Shaping a Nanobody Against a YugN-like Protein

The target was a YugN-like family protein from the Bacillaceae, and the sequence used may represent one domain of it. The binding site lay across several β-strands and their neighboring loops, a surface that mixed hydrophobic, aromatic and charged side chains.

Target sequence: MRPIPDTSIVGKEGTYGDLSEVFSRFQFHLGGNWDYDHGSFDRILAEDGEATVYLRVPFDVMEGELDAPEAKVVFGTPYVIKHVAQADTTLNEEGLDSGLLNQFQKPADPDAPLDAKWVEEGRRVVEEVARTLQ

Starting nanobody (VHH) sequence: EVQLQASGGGLVQPGGSLRLSCAASGITLDDYNMSWYRQAPGKQREVVATILTGDITAYQDSVEGRFTISRDMAKNTVYLQMNSLKPEDTAVYFCNARDILNPDVEYWGQGTQVTVSS

Co-folded model of the target and the binder:
């Protein structure tokens, strides 16, 4: 995975309900590994056979609890992830484990090749969202 | 081995001040979002303050203007300066480190008790 440094979104705040609505217009969804005090907005940037490139915009909950719409959140550093479908030797069954969770899980190989163009495409998307946030 | 050692709690009267310290070992602060959480009896642990990359800070509304989170990279230590303390600030305070790129990787310090009472 690769960080997207120097984006204007870091430290921006808002309510989860408002931000979820804004981010959904840019094809983001709440990432599956959220908890009451943190989460991420995740979006697919590209699909390449068995590999998917995700853009993740993480956030912490500063007031209230996720996923209540009034929860106040603050954004952290965005990053891009290449998720390559993993061979299911112990845990996954065909079709069941390749759903939403598989799209938002940690990559099986964190050093999987990740083209620098995806960092720049991720930056462009993040800055477009950030302009919408004021 | 990662360790976060929180200290600086105590008993203080309303309107008083305390400074909490979180000395970190086994991590580099630049790779983590550092936060202070607190937990009052019978309540869920809640975030109080967060320091992000580039020393960008965020606060829970109830403490903004009274509390200041900071860090010293040379000492690998995070601080919480707590001013104008209120009885509502009474809690055990915990230091937290969450990996910037992998938020499932996090570490917790031992709590330090803060009691605000006349």
């Amino acid at each position: 995975m690769r960080p997207i440094p120097d984006t204007s979104i870091v430290g921006k705040e808002g309510t989860y309900g408002d931000l979820s609505e804004v981010f959904s217009r840019f094809q983001f969804h709440l990432g599956g590994n959220w908890d009451y005090d943190h989460g991420s907005f995740d979006r697919i940037l590209a699909e390449d056979g068995e590999a998917t490139v995700y853009l993740r915009v993480p956030f912490d909950v500063m007031e209230g609890e996720l996923d209540a719409p009034e929860a106040k959140v603050v954004f952290g550093t965005p990053y891009v992830i290449k998720h390559v479908a993993q061979a299911d030797t112990t845990l996954n069954e065909e079709g069941l484990d390749s759903g939403l969770l598989n799209q938002f899980q940690k990559p099986a190989d964190p050093d999987a090749p990740l083209d620098a163009k995806w960092v720049e495409e991720g930056r462009r998307v993040v800055e477009e969202v950030a302009r919408t946030l004021q | 081995e990662v360790q976060l050692q929180a200290s600086g709690g105590g008993l203080v009267q309303p309107g008083g001040s305390l400074r909490l310290s979180c000395a970190a070992s086994g991590i580099t602060l630049d790779d983590y979002n550092m936060s202070w959480y607190r937990q009052a009896p019978g309540k869920q642990r809640e975030v109080v303050a967060t320091i992000l990359t580039g020393d960008i800070t965020a606060y829970q509304d109830s403490v903004e203007g009274r509390f200041t989170i900071s860090r010293d990279m040379a000492k690998n230590t995070v601080y919480l300066q707590m001013n104008s303390l209120k009885p509502e600030d009474t809690a055990v305070y915990f230091c937290n480190a969450r990996d910037i790129l992998n938020p499932d990787v996090e570490y917790w310090g031992q709590g330090t008790q803060v009691t605000v009472s006349s």

All structures and changes in binding described here were computed, not measured. Residues are numbered sequentially along each chain, without an antibody numbering scheme.

In the starting model, the binder's CDR3 loop placed Arg98 in salt bridges with target Asp37 and Asp60, and Leu101 against target Pro3 and Tyr79. CDR2 covered target Val10, Met62 and Val74, while framework residues reached target Tyr36, Asp37, Met62, Glu63 and Lys72. Each new design was made from, and compared with, the best one so far, called the working design.

1. Modeling suggested that Gly54Arg with Leu101Met loosened binding to the target. Gly54, in CDR2, had made no steady contact, whereas Leu101 had packed against target Pro3 and Tyr79 and formed a backbone hydrogen bond to the latter. The variant could not be placed reliably on the target, and the loss could not be assigned to either change. Both were dropped.

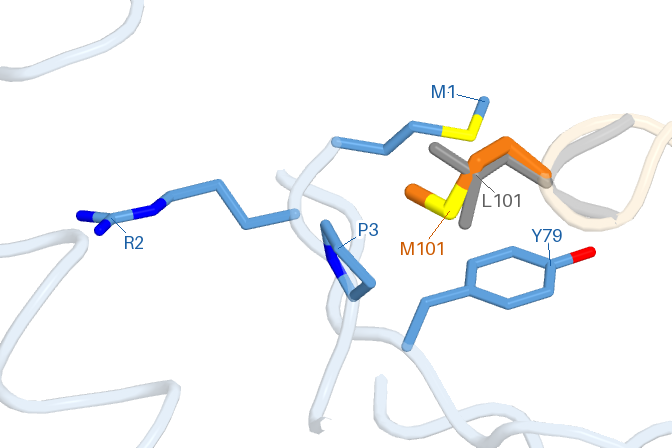
Leu101Met is shown near target Met1, Pro3 and Tyr79, with the old side chain in gray, the new one in orange and target residues in blue. The close-ups each come from a single predicted structure, whose polar contacts are dashed; a bond that most other predictions lack is treated as absent in the text.

2. For Asp104Asn, the predicted direction of binding was downward. This CDR3 change removed a negative charge while preserving size, and both side chains only grazed target Asn33. Elsewhere, binder Tyr37 stopped packing against target Asp37, but the contacts at position 104 itself did not explain the result. Aspartate stayed.

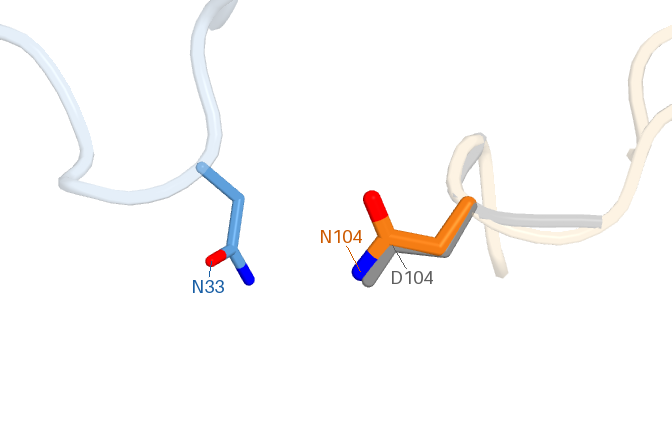
Asp104Asn is shown beside target Asn33.

3. When the binder was modified by Thr50Trp, its predicted affinity fell sharply. The small CDR2 threonine had rested against target Met62, and the tryptophan variant gave no dependable bound structure. The bulky indole ring probably lacked room between the two proteins. The starting sequence remained the working design.

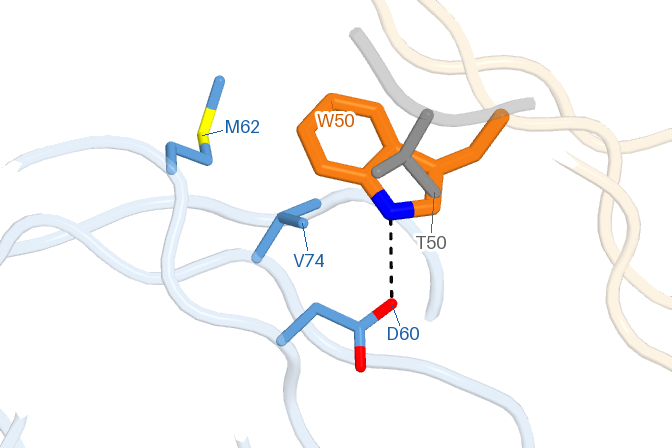
Thr50Trp is shown with target Asp60, Met62 and Val74.

4. Taken alone, Pro103Tyr was predicted to make the binder hold the target far more tightly. Proline at this CDR3 position had only brushed target His38 and Tyr79, but tyrosine packed against target His38, Pro58, Phe59 and Asp60. Its broad ring plausibly covered surface that proline had left unused. Binder Gln60 and Asp61 also gained packing with target Glu63, and binder Asp104 gained a hydrogen bond to target Asn33. In exchange, framework Tyr37 lost its contacts with target Asp37, and framework Gln44 its packing with target Tyr36. This variant became the working design.

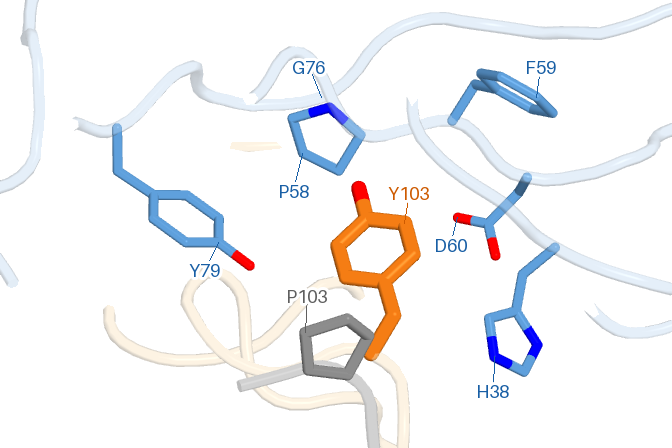
Pro103Tyr is shown among target His38, Pro58, Phe59, Asp60 and Tyr79.

5. The next case, Thr50Val with Tyr103Ile, tended to worsen predicted binding. Val50 packed against target Met62, which threonine now scarcely reached. Ile103 met target His38 and Gly39 but gave up the ring's contacts with Pro58, Phe59 and Asp60. The contacts of binder Tyr37 and Gln44 returned, while packing against target Glu63 disappeared. Loss of the ring was a plausible cause, although the two changes were not separated. Neither was kept.

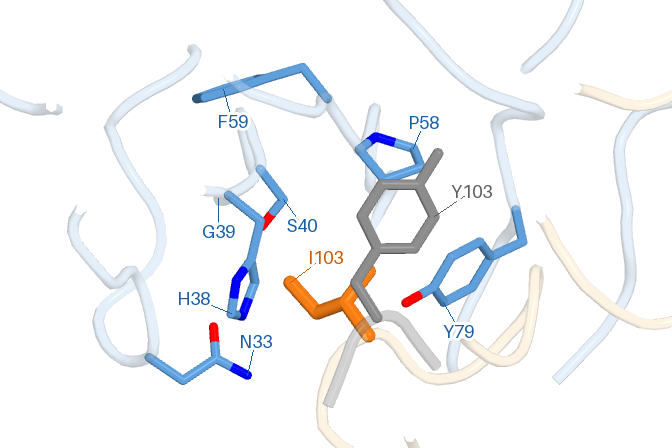
Tyr103Ile is shown with target His38, Gly39, Pro58 and Phe59.

6. The calculations suggested that Arg98Asp with Asp104Pro greatly loosened binding. Arg98 had formed salt bridges with target Asp37 and Asp60, and Asp104 had hydrogen-bonded to target Asn33 and His38. No trustworthy complex emerged for the variant. An aspartate at 98 would be expected to repel the two target carboxylates, while proline at 104 would remove side-chain hydrogen bonding and constrain CDR3. Either could have mattered, and both were discarded.

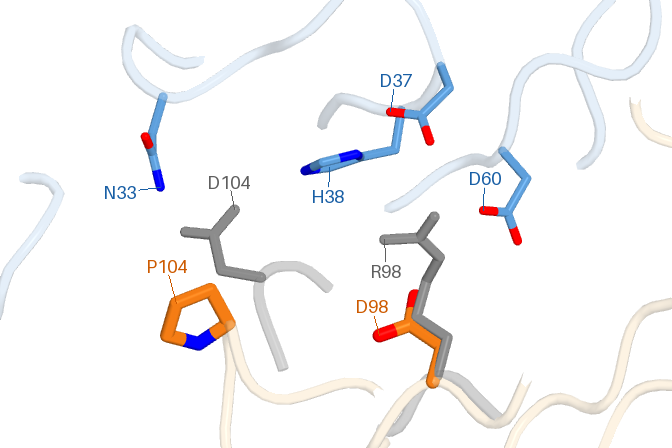
Arg98Asp and Asp104Pro are laid onto the earlier design's pose, beside target Asn33, Asp37, His38 and Asp60.

7. For Thr53Ser, predicted binding moved in neither direction to any clear degree. Threonine and serine alike made only glancing contact with target Val10 and Thr77. The change kept the hydroxyl of this CDR2 residue and removed a methyl group that apparently contributed little. The working design retained threonine.

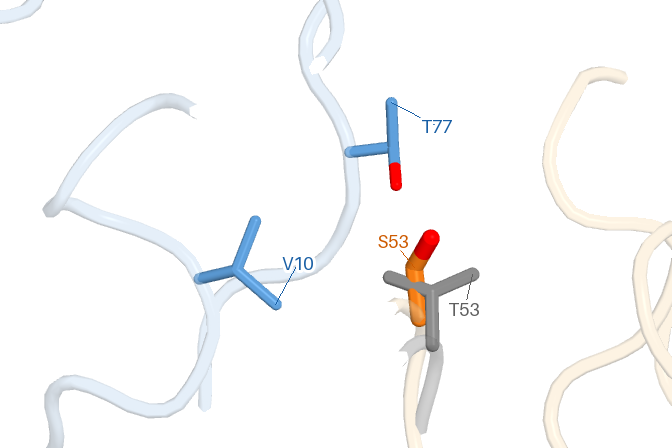
Thr53Ser is shown near target Val10 and Thr77.

8. With Thr53Lys and Tyr103Ile introduced together, computed affinity fell steeply. Thr53 had lain at the fringe of target Val10 and Thr77, while Tyr103 had covered target His38, Pro58, Phe59 and Asp60. The variant's position on the target was too uncertain for new contacts to be read. The drop exceeded that of design 5, which also carried Ile103, hinting that a long, charged residue at 53 was unwelcome, though that design differed at position 50 too. The pair was set aside.

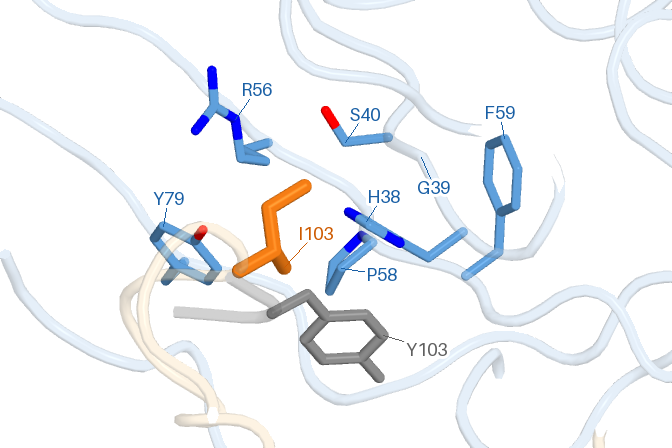
Tyr103Ile is shown with target His38, Arg56, Pro58, Phe59 and Tyr79.

9. On its own, the Gly54Arg variant was expected to bind about as tightly as the working design. Where glycine had no lasting contact, arginine packed against target Asp6, formed a salt bridge with it and hydrogen-bonded to the backbone of target Thr7. The cost of ordering and desolvating a flexible side chain may have cancelled these gains. The result also cast suspicion on Leu101Met in design 1, although the background had since changed. Glycine was retained.

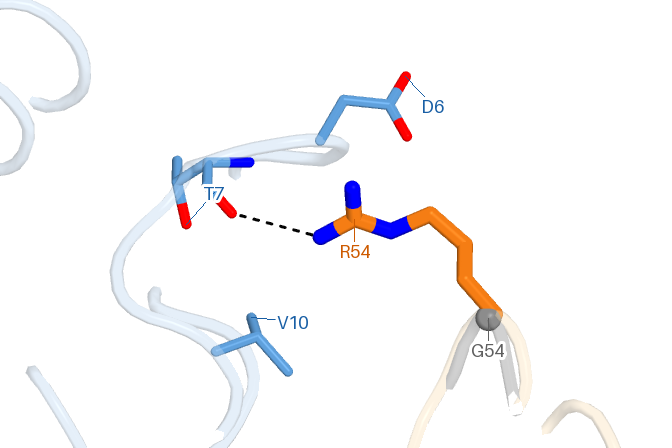
Gly54Arg is shown with target Asp6, Thr7 and Val10.

10. The pairing of Leu101Ile with Tyr103Ser worsened predicted binding greatly. Ile101 preserved leucine's contacts with target Pro3 and Tyr79, including the backbone hydrogen bond, and added target Met1. Ser103, however, only skimmed target His38 and Tyr79, and binder Asp104 lost its hydrogen bond to that histidine. Binder Glu106 moved away from the like charge of target Asp37, evidently without compensating. The contacts pointed toward the missing ring without clearing isoleucine, and neither change was carried forward.

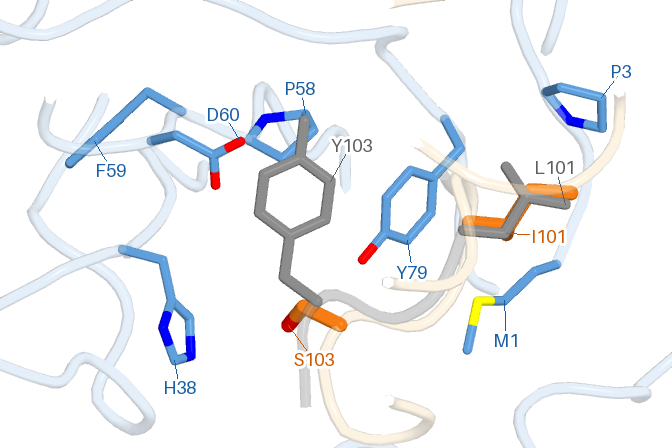
Leu101Ile and Tyr103Ser are shown with target Met1, Pro3, His38, Pro58 and Tyr79.

11. The modeled complex suggested that Leu101Ile with Tyr103Asp made binding much looser. Ile101 again packed against target Met1, Pro3 and Tyr79, this time without the backbone hydrogen bond. Asp103 hardly reached target His38, Arg56 and Tyr79, and binder Asp104 lost its hydrogen bonds to target Asn33 and His38. A short carboxylate seemed a poor substitute for an aromatic ring, particularly near target Asp60. The working design stood.

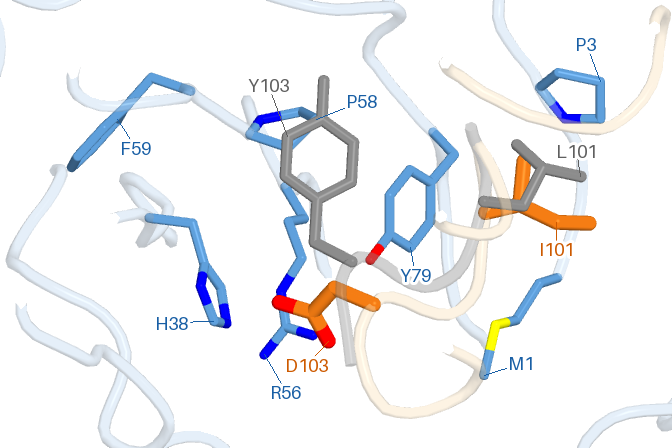
Tyr103Asp and Leu101Ile are shown with target Met1, Pro3, His38, Arg56 and Tyr79.

12. For Leu52Ile with Tyr59Trp, both in CDR2, the predicted trend in binding was steeply downward. Leu52 had packed against target Val10, whereas isoleucine met target Val74 instead. Position 59 stayed marginal to target Met62 with either ring. Framework contacts with target Tyr36 and Asp37 reappeared, while packing against target Glu63 and a hydrogen bond to target His38 were lost. Altered branching at 52 or extra bulk at 59 may have shifted the binder's seating. Both changes were rejected.

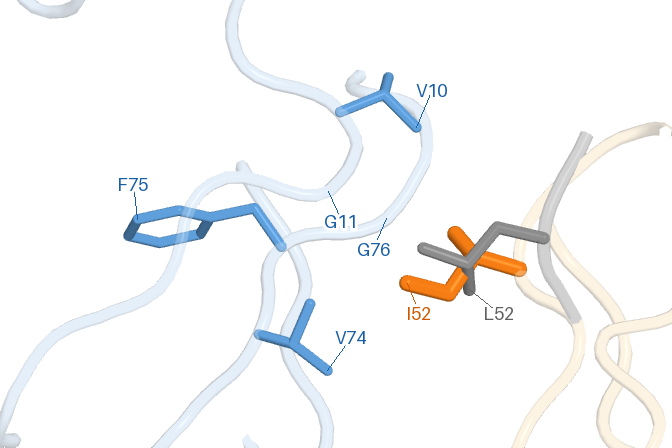
Leu52Ile is shown with target Val10, Val74 and Gly76.

13. When the binder was altered by Leu52Tyr, its predicted affinity rose. Tyrosine kept leucine's contact with target Val10, extended the packing to target Val74 and Gly76, and hydrogen-bonded to target Asp60. It appeared to suit a nonpolar patch with an acidic rim, offering a ring to the first and a hydroxyl to the second. Tyr52 joined Tyr103 in the working design.

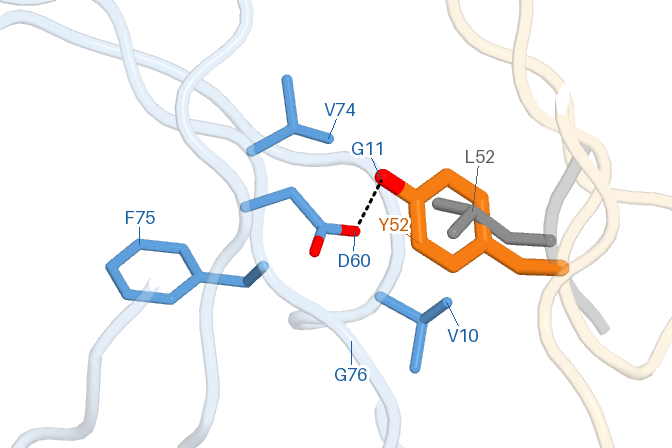
Leu52Tyr is shown with target Val10, Asp60, Val74 and Gly76.

14. The variant carrying Arg98Gln and Leu101Gly was expected to bind far less tightly than the working design. Arg98 had paired with target Asp37 and Asp60, and Leu101 had lain against target Met1, Pro3 and Tyr79. The model settled on no convincing arrangement for the variant. Neutral glutamine cannot form salt bridges and glycine has no side chain to pack, so two anchors were probably weakened at once. Neither change was adopted.

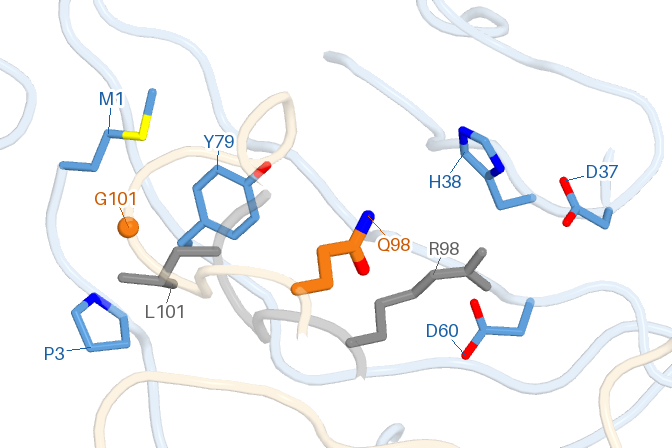
Leu101Gly and Arg98Gln are shown with target Pro3, Asp37, Asp60 and Tyr79.

15. The next case, Thr53Gln with Tyr59Phe, tended to improve predicted binding. In the working design Thr53 now hydrogen-bonded to target Thr77, and glutamine maintained that link. Tyr59 had made only faint contact with target Met62 and Lys72, whereas Phe59 formed a backbone hydrogen bond to that lysine. Because this bond used the main chain, any benefit may have come from a small adjustment in position. Neither change was tested alone, and both entered the working design.

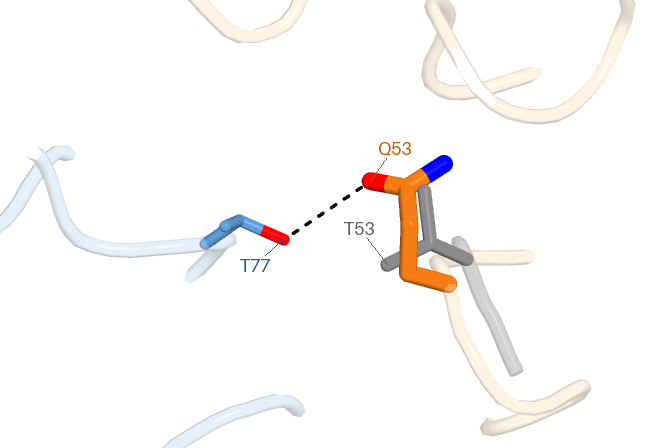
Thr53Gln is shown beside target Thr77.

16. The modeled complex indicated that Thr50Leu with Tyr103Asn loosened binding considerably. Leu50 packed against target Asp60, Met62 and Val74, where threonine had only grazed Met62. Asn103 kept contact with target Pro58 and hydrogen-bonded to target Tyr79 and the Gly39 backbone, but lost the packing against His38, Phe59 and Asp60. Binder Leu101 and Asp104 also lost hydrogen bonds to target Tyr79 and His38, respectively. The new contacts apparently could not repay these losses, and the pair was dropped.

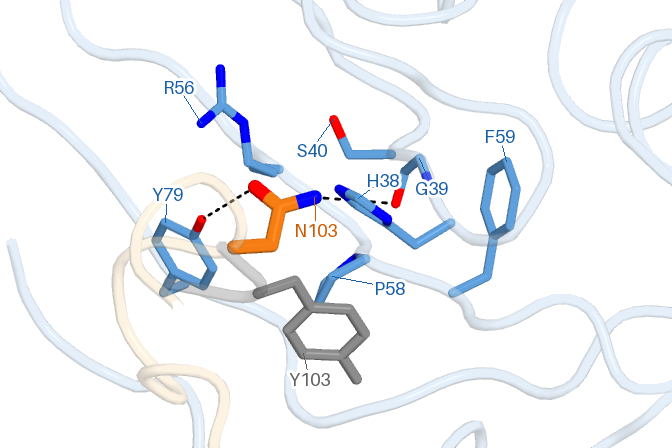
Tyr103Asn is shown with target His38, Gly39, Pro58 and Tyr79.

17. For Ala58Pro, predicted binding turned sharply downward. The binder's CDR2 alanine had packed against target Val74, and the proline variant could not be positioned with confidence. Proline lacks a backbone amide hydrogen and restricts the main chain, so it may have distorted the segment that also presented binder Phe59 to target Lys72. Alanine stayed.

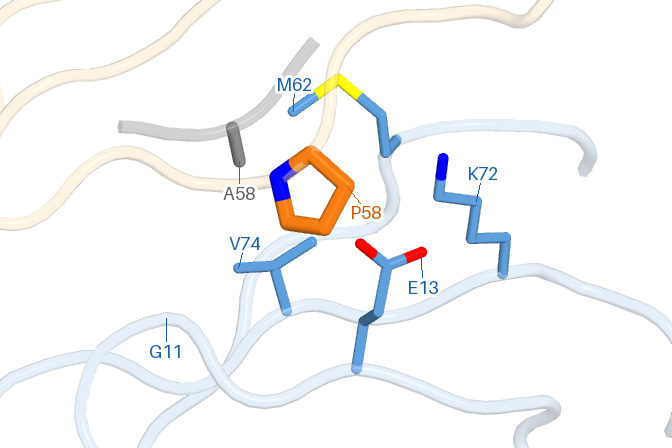
Ala58Pro is laid onto the earlier design's pose, near target Met62, Lys72 and Val74.

18. When the binder was modified by Tyr103Asn alone, its computed affinity fell greatly. Asparagine packed against target Pro58 and made backbone-mediated hydrogen bonds with target Gly39 and Tyr79, but again surrendered the packing against His38, Phe59 and Asp60. Binder Asp104 lost its bond to target His38, and the contacts of binder Tyr37 and Gln44 returned. This change was thus sufficient for a large loss without the Leu50 of design 16, suggesting that polar contacts could not replace the ring's coverage. Tyrosine was retained.

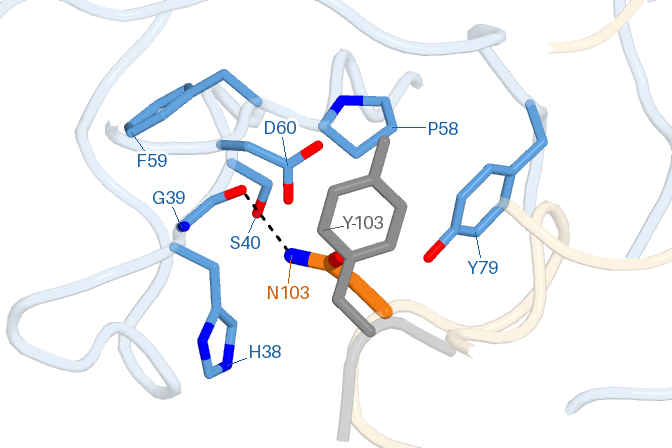
Tyr103Asn is shown with target His38, Gly39, Pro58, Phe59, Asp60 and Tyr79.

The best design overall was design 15, which carried Leu52Tyr, Thr53Gln, Tyr59Phe and Pro103Tyr. It was predicted to bind far better than the starting nanobody, and its interface was modeled with confidence.

Final sequence: EVQLQASGGGLVQPGGSLRLSCAASGITLDDYNMSWYRQAPGKQREVVATIYQGDITAFQDSVEGRFTISRDMAKNTVYLQMNSLKPEDTAVYFCNARDILNYDVEYWGQGTQVTVSS

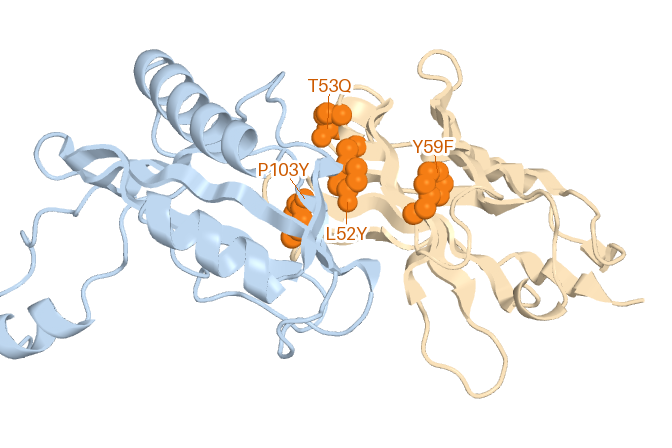
The whole final complex is shown with the target in pale blue, the binder in pale orange and the side chains that differ from the start as orange spheres.

Against this target, the predictions favored an interface carried by CDR3 and CDR2, with a tyrosine in each. The clearest preference was for Tyr103, lying across target His38, Pro58, Phe59 and Asp60; every design that replaced it with a smaller side chain fared worse. Tyr52 combined packing against target Val10, Val74 and Gly76 with a hydrogen bond to target Asp60. The favored binder also kept a positive charge at 98 facing target Asp37 and Asp60, and leucine at 101 against target Pro3 and Tyr79, although these positions were only changed alongside others. Aspartate was preferred to asparagine at 104, and Gln53 and Phe59 were favored as a pair. Hydrophobic binder residues Val47, Ile56 and Ala58, with framework Gln60 and Asp61 around target Glu63 and Lys72, completed the interface.

The predictions argued against tryptophan at binder position 50, proline at 58, and stripping CDR3 of its ring or its charged and hydrophobic anchors. They also gave no reason to pursue contacts for their own sake: a new salt bridge from position 54 brought no clear gain, and the contacts of framework Tyr37 and Gln44 returned only in designs predicted to bind more weakly. What they favored most was aromatic coverage of the target's strands, with the surrounding salt bridges and hydrogen bonds left intact.